A methionine on a helix, flanked by leucines and acidic residues and followed by a glycine-rich loop, marks this site on a P-II family nitrogen regulator from Eubacteriales. The binder is a nanobody, numbered sequentially along its chain rather than by an antibody scheme.

Target: MQLLVIVLNKVEKLDSLLEKLMEKGIGGATILSSTGMARELAKHIEDYPIFGSIRFLINPDRKESKTIFMVLKDEQVDLVKKVVREVVGDLSQPDTAIMFTLPVLSAEGVGF

Starting nanobody: EVQLVESGGGLVQAGGSLRLSCVASGITIRSHLLAWYRQPPGNERDWVATILRGRTDYADSVKGRFTVSRDNAKNTLYLQMNSLEPEDTATYYCWDLQSNIWGQGTLVTVSS

Co-folded model of the target and the binder:
Amino acid sequence: MQLLVIVLNKVEKLDSLLEKLMEKGIGGATILSSTGMARELAKHIEDYPIFGSIRFLINPDRKESKTIFMVLKDEQVDLVKKVVREVVGDLSQPDTAIMFTLPVLSAEGVGF
Amino acid sequence: EVQLVESGGGLVQAGGSLRLSCVASGITIRSHLLAWYRQPPGNERDWVATILRGRTDYADSVKGRFTVSRDNAKNTLYLQMNSLEPEDTATYYCWDLQSNIWGQGTLVTVSS
């Protein structure tokens, strides 16, 4: 078992990615919204006056990304990576996506 | 524990209609990505329909005849099947992408 982590910066591709995974019956996915450091610091700007000068780093054009966690059988990993490349395009390009895997020793609450 | 329970299958003549239900427990279907699959006798499971954030998508073989919907208050996914053909004979399954849990299935038989 592996955990595939997809940090999707091309968030407009999320629905296309999910649709292809659902058509292939590849499940066990959790999707999180993620934000940059500036948004996290903004939550504390009132609590820490020293952060007042960073208020201009909070900017309406800052990107959000979606992080997808998938617990996969080893034989599924390459298939899912292929689907990601088909939907997102060339991952070597900036602001597309990154993927990496971690070993999973055990998993509960997910069907296999 | 996540469970999906299909019902509403049965014997119907060609040209007829059936409505399948999938009752979920252990999840809230509003926040989950759900699909219908079918397995014809002696064949592999085939994707039928997906509901994704209020968007719906269908396999070409059922488009225009089948409608997927959900009732969040009843935690239930539906498949309305109209203009049934003998080729629609299969066991129908609902599936949750996030938990990767399948229902037990409900048999639909379409006689000519």
């Amino acid at each position: 078992m592996q955990l595939l982590v997809i940090v999707l910066n091309k968030v407009e591709k999320l629905d296309s990615l999910l649709e292809k995974l659902m058509e292939k019956g590849i499940g066990g996915a959790t999707i999180l919204s993620s934000t940059g450091m500036a948004r996290e610091l903004a939550k504390h700007i009132e609590d820490y006056p020293i952060f007042g000068s960073i208020r201009f780093l909070i900017n309406p054009d800052r990107k959000e990304s979606k992080t997808i966690f998938m617990v996969l059988k080893d034989e599924q990993v390459d298939l899912v990576k292929k689907v990601v490349r088909e939907v997102v395009g060339d991952l070597s390009q900036p602001d597309t996506a990154i993927m990496f895997t971690l070993p999973v020793l055990s998993a509960e609450g997910v069907g296999f | 524990e996540v469970q999906l329970v299909e019902s509403g299958g049965g014997l119907v003549q060609a040209g007829g209609s059936l409505r399948l239900s999938c009752v979920a427990s252990g999840i809230t279907i509003r926040s989950h990505l759900l699909a219908w699959y079918r397995q014809p006798p002696g064949n592999e499971r085939d994707w039928v329909a997906t509901i994704l954030r209020g968007r719906t998508d269908y396999a070409d073989s059922v488009k225009g005849r089948f409608t997927v919907s959900r009732d969040n208050a009843k935690n239930t996914l539906y498949l309305q099947m109209n203009s049934l053909e003998p080729e629609d004979t299969a066991t129908y399954y609902c599936w949750d992408l996030q938990s990767n849990i399948w229902g037990q299935g409900t048999l639909v038989t379409v006689s000519s």

All structures and effects on binding here are computed, not measured in a laboratory. Each design mutates the current lead, initially the starting nanobody, and is compared with it.

## Design 1

Q: The binder's L52, in CDR2, rests against target D15, L18 and E19. Does L52→K damage binding?

A: It does; predicted binding suffers badly, and the mutation is dropped. No reliable binding pose emerges. Despite the acids nearby, lysine may be a poor substitute for a compact hydrophobic group beside target L18.

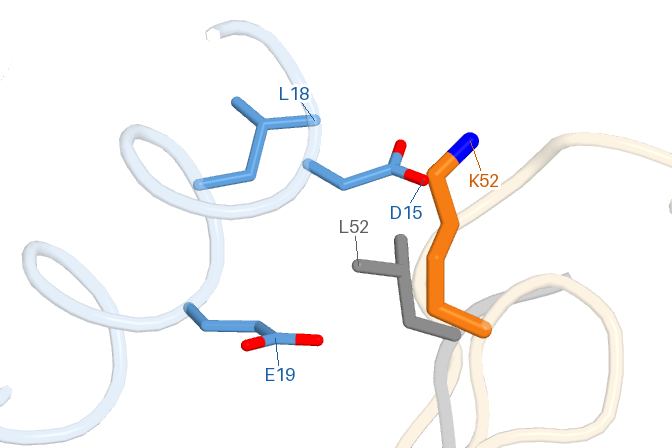
L52→K beside target D15, L18 and E19, with the old side chain gray, the new one orange and the target's residues blue. Dashes in these pictures mark polar contacts in a single prediction; the description keeps to bonds found in a majority of the models.

## Design 2

Q: The binder's T50, in CDR2, touches target M22. Can you tell whether T50→I harms the interface?

A: It likely benefits binding greatly, and this design becomes the current lead. I50 contacts both M22 and E23, while binder D57 no longer sits close to the like-charged E23. Isoleucine keeps threonine's branched shape without the hydroxyl, which probably suits the nonpolar methionine.

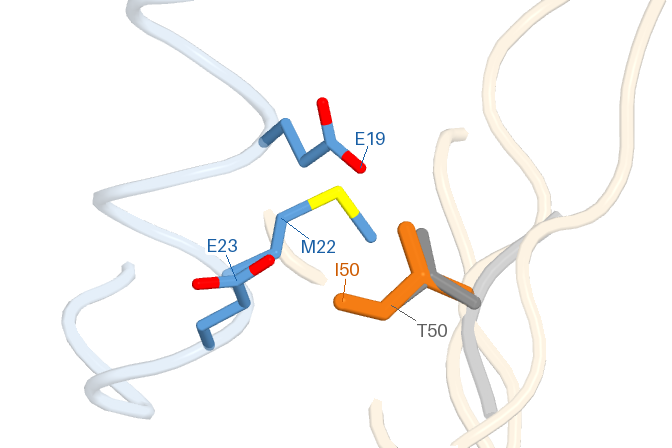
T50→I with target E19, M22 and E23.

## Design 3

Q: Suppose L52→Y replaced the binder leucine lying along the target helix near D15 and L18. Would this be a poorer binder?

A: Yes, a far poorer one in the prediction, so L52 stays. The complex cannot be modelled with confidence. A rigid aromatic ring may be too bulky this close to the helix.

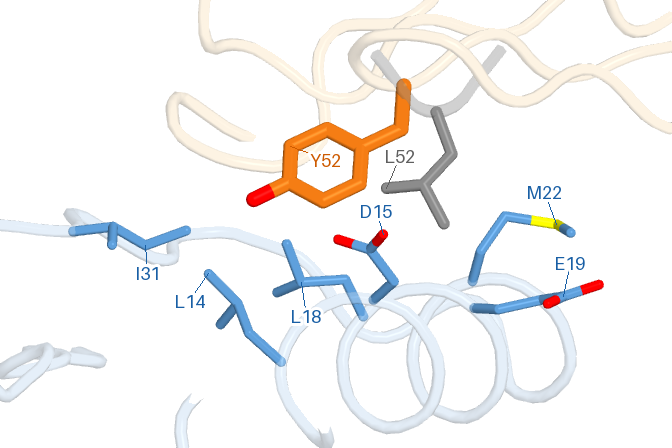
L52→Y with target residues including D15, L18, E19 and M22.

## Design 4

Q: The binder's W95, in CDR3, covers target M22, G25, I26 and G27. If the budget allows only variants that improve binding, does W95→Y qualify?

A: It doesn't; predicted binding falls steeply, and W95 is kept. No dependable pose is found. Glycines leave backbone exposed, and tryptophan's flat double ring may fit that surface in a way tyrosine cannot copy.

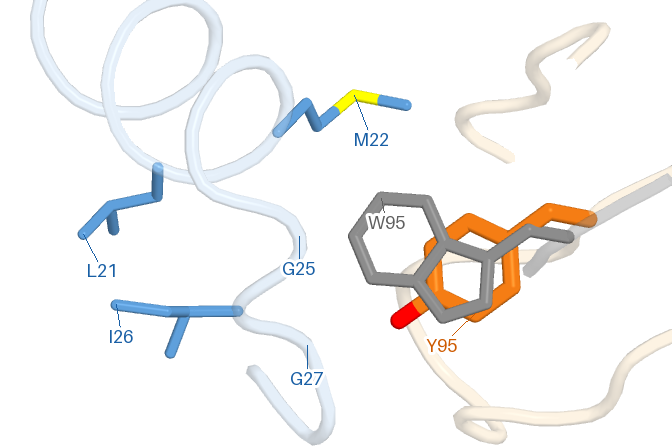
W95→Y with target L21, M22, G25, I26 and G27.

## Design 5

Q: The binder's L97, in CDR3, contacts target M22 and A29 and shares a backbone hydrogen bond with G28. What is the effect of L97→S?

A: Negative. The predicted loss is large, and the lead is unchanged. The variant has no convincing pose, probably because small, polar serine cannot supply leucine's hydrophobic contact.

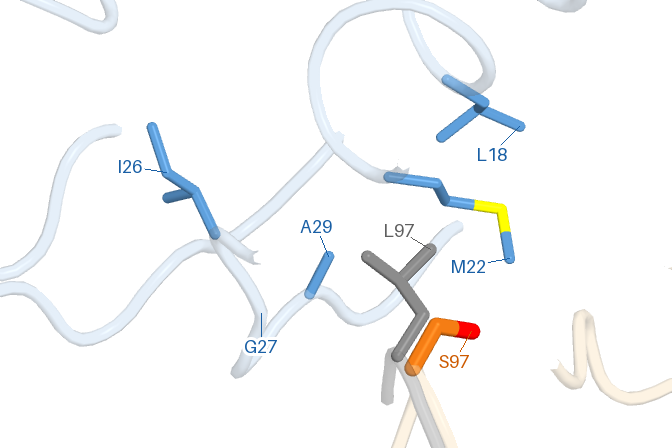
L97→S, laid onto the current lead's pose, with target L18, M22, I26, G27 and A29.

## Design 6

Q: The binder's L33, in CDR1, touches target L18 and M22. What would you expect L33→N to do to binding strength, if anything?

A: Probably nothing, so L33 remains. N33 keeps M22 but loses L18. Binder L52 picks up M22, and binder D57 again approaches target E23. Position 33 seems to contribute little through hydrophobic packing.

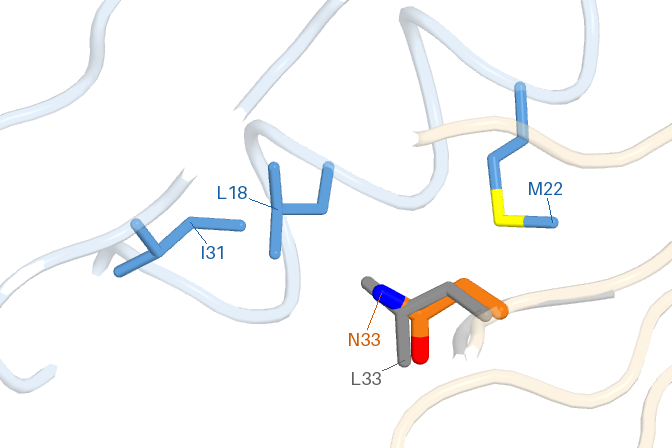
L33→N with target L18, M22 and I31.

## Design 7

Q: The binder's D57, in CDR2, sits near the like-charged target E19. Assess whether D57→K damages binding.

A: It doesn't; predicted binding improves, making this the current lead. K57 lies against E19 and forms salt bridges with E19 and E23. Opposite charges suit each other, but the gain could also come from a longer side chain that reaches the helix.

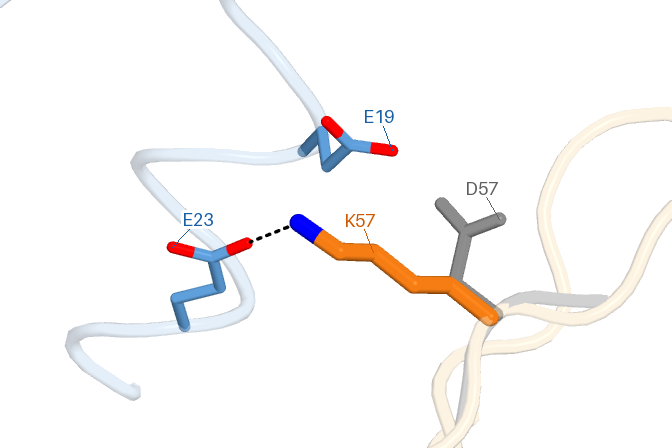
D57→K with target E19 and E23.

## Design 8

Q: Binder L97 touches target M22 and A29, with its backbone bonded to G28. Can you say whether L97→F hurts the interface?

A: It likely helps binding, and this design takes over as the current lead. F97 keeps those contacts and adds target L18, L21, I26 and G27. The ring appears to fill a hydrophobic hollow between helix and loop that leucine only partly occupies.

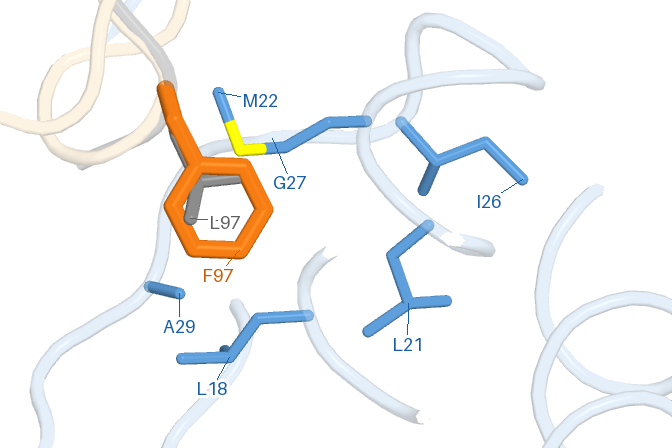
L97→F with target L18, L21, M22, I26, G27 and A29.

## Design 9

Q: Binder L52 now contacts target D15 and L18. With L52→I present, would the nanobody bind more poorly?

A: No, it is predicted to bind about as well, and leucine is retained. I52 touches L18, E19 and M22, and binder L33 regains L18. Alongside the lysine and tyrosine results, this suggests the position needs a medium-sized aliphatic side chain, with some freedom in its branching.

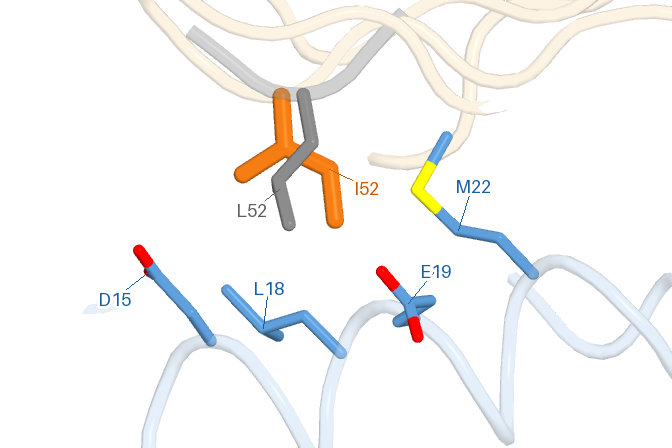
L52→I with target D15, L18, E19 and M22.

## Design 10

Q: The binder's I51, in CDR2, only grazes target M22. Does I51→F earn a place in a budget reserved for improvements?

A: It doesn't; predicted binding is flat, so I51 stays. F51 is just as marginal a contact, although binder L33 gains target L18. The extra bulk probably points away from the interface.

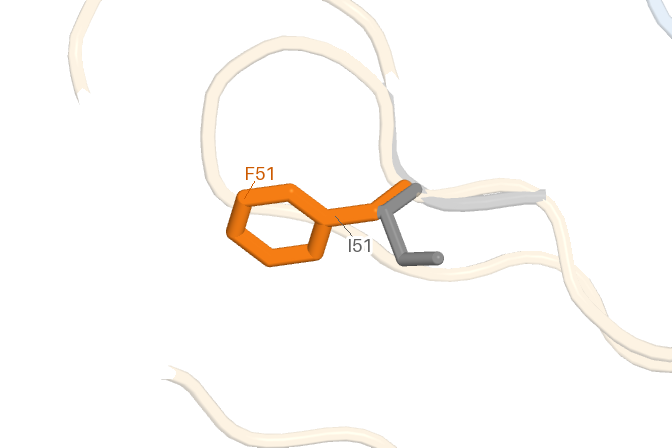
Close-up of I51→F, with no target residue near enough to draw.

## Design 11

Q: Binder F97 nestles among target L18, L21, M22, I26, G27 and A29. What is the verdict on F97→V?

A: Negative. Predicted binding drops sharply, and F97 is kept. V97 packs only against M22, though its backbone bond to G28 survives. Binder Q98 loses its backbone bond to target A29, while binder L33 gains L18. Valine seems too short for the hollow, so being hydrophobic is not enough.

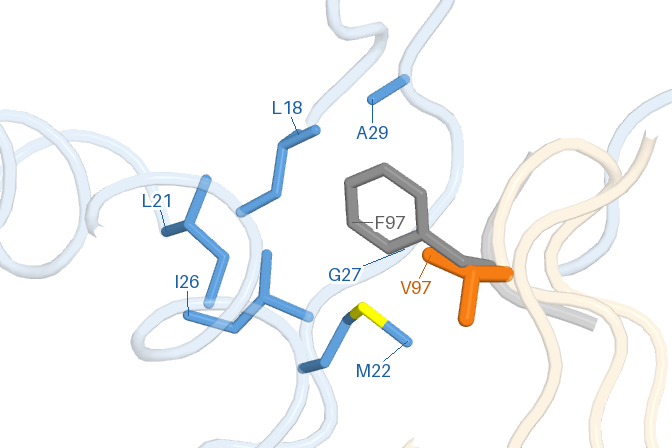
F97→V with target L18, L21, M22, I26, G27 and A29.

## Design 12

Q: Binder K57 rests on target E19 and forms salt bridges with E19 and E23. How would you expect K57→E to change binding, if at all?

A: Probably very little, and K57 remains. E57 loses the salt bridges and brings a like charge near E19, yet still packs against it. Lysine and glutamate both reach further than aspartate, so length may matter more here than charge.

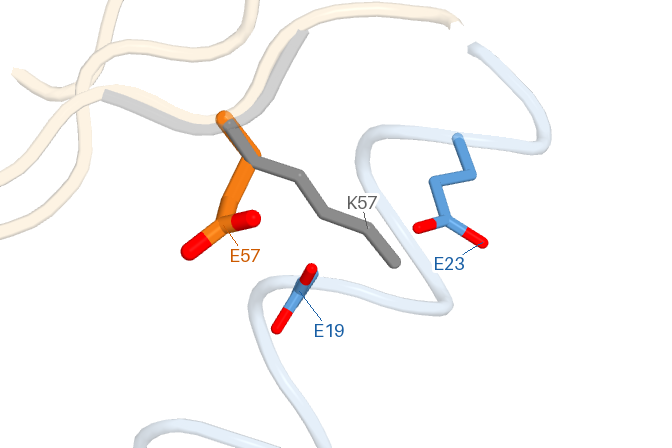
K57→E with target E19 and E23.

## Design 13

Q: Binder I51 has only glancing contact with target M22. Judge whether I51→T damages binding.

A: It doesn't; computed binding is stable, and the lead stands. T51 likewise hardly meets M22. With larger and more polar replacements both tolerated, this side chain seems peripheral to recognition.

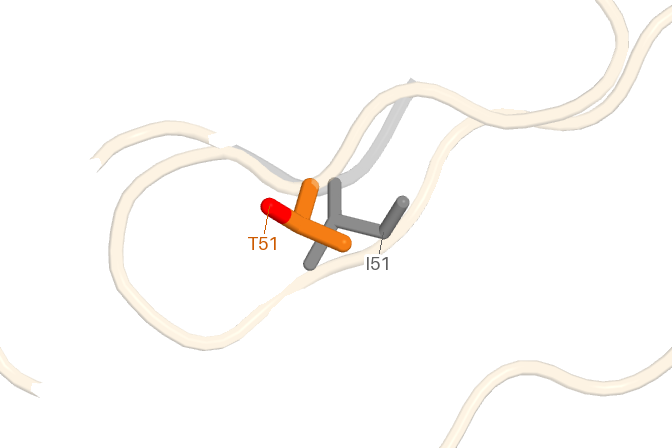
Close-up of I51→T, with no target residue within drawing range.

## Design 14

Q: In the current lead, binder L33 touches only target M22. Could you tell whether L33→Y disrupts the interface?

A: Binding likely holds at about the same level, and the mutation is not carried forward. Y33 reaches target L18, M22 and I31. The added contacts bring no clear gain, which fits a permissive position that also accepts asparagine.

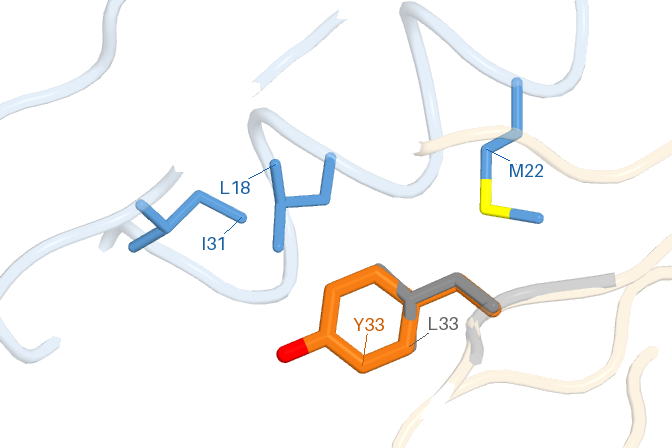
L33→Y with target L18, M22 and I31.

## Design 15

Q: Binder W95 spans target M22 and the loop from G25 to G27. Suppose W95→S were present: would this be a poorer binder?

A: Yes, a poorer one as modelled, so W95 stays. S95 makes no lasting target contact. Binder Y37 loses its hydrogen bonds to the backbone of target E23 and G25, and packs against G25 instead. Tryptophan may therefore both cover the loop and help position Y37. The contacts do not explain why serine costs less than tyrosine did in an earlier lead.

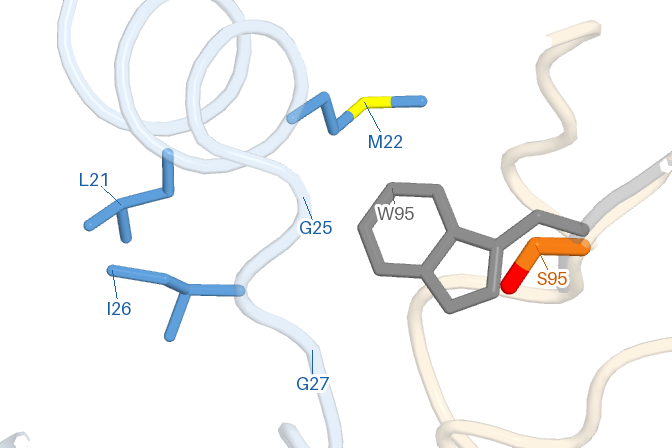
W95→S with target L21, M22, G25, I26 and G27.

## Design 16

Q: The binder's N100, in CDR3, touches target G27 and G111 and hydrogen bonds to the G111 backbone. With funds only for improved binders, does N100→L qualify?

A: It doesn't; predicted binding goes far down, and N100 is retained. L100 contacts G27, G28, G111 and F112, but its side chain cannot hydrogen bond. Binder F97 also loses target L21, and binder Q98 loses its backbone bond to A29. Asparagine's amide probably helps hold CDR3 in place.

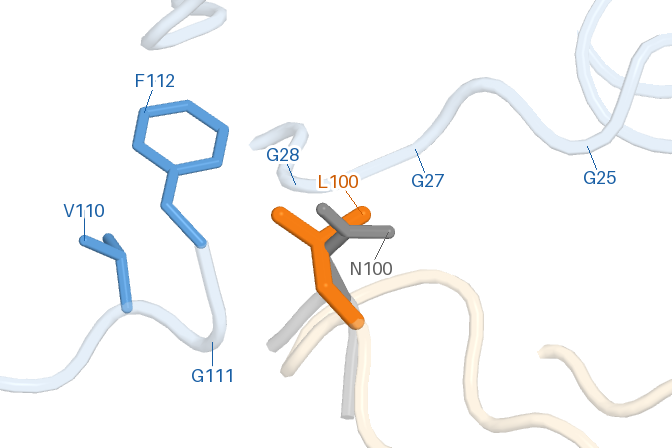
N100→L with target residues including G27, G28, G111 and F112.

## What the target wants

The best design overall is design 8, carrying T50→I/D57→K/L97→F. It has a confidently modelled interface and is predicted to bind far better than the starting nanobody.

Final nanobody: EVQLVESGGGLVQAGGSLRLSCVASGITIRSHLLAWYRQPPGNERDWVAIILRGRTKYADSVKGRFTVSRDNAKNTLYLQMNSLEPEDTATYYCWDFQSNIWGQGTLVTVSS

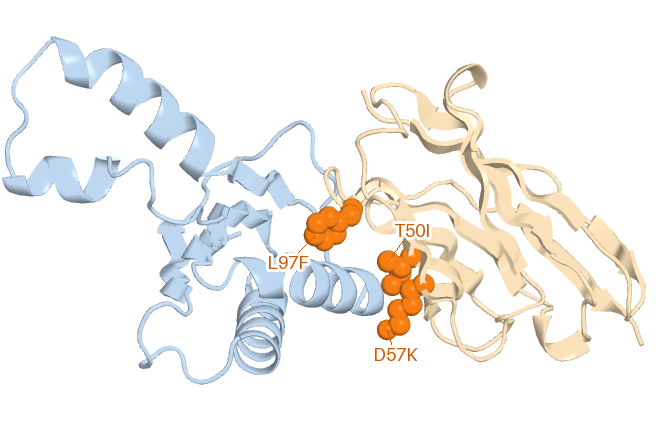
The final complex, with the target pale blue, the binder pale orange and the side chains that differ from the start as orange spheres.

The predictions favor hydrophobic side chains fitted around target M22: isoleucine at binder position 50, leucine or isoleucine at 52, tryptophan at 95 over the glycine-rich loop, and phenylalanine at 97 in the neighboring hollow. They also favor asparagine at 100, bonded to the target's G111 backbone. Binder Y37, Q98 and S99 add further hydrogen bonds to target backbone, though none is tested by mutation.

Along the acidic helix, binder R53 and R55, also untested, pair with target D15 and E19. Position 57 appears to prefer a longer side chain than aspartate, with no clear need for positive charge. Binder positions 33 and 51 tolerate varied replacements.

The predictions argue against lysine or tyrosine at binder position 52, tyrosine or serine at 95, small side chains at 97, and trading the hydrogen bond at 100 for extra hydrophobic contact.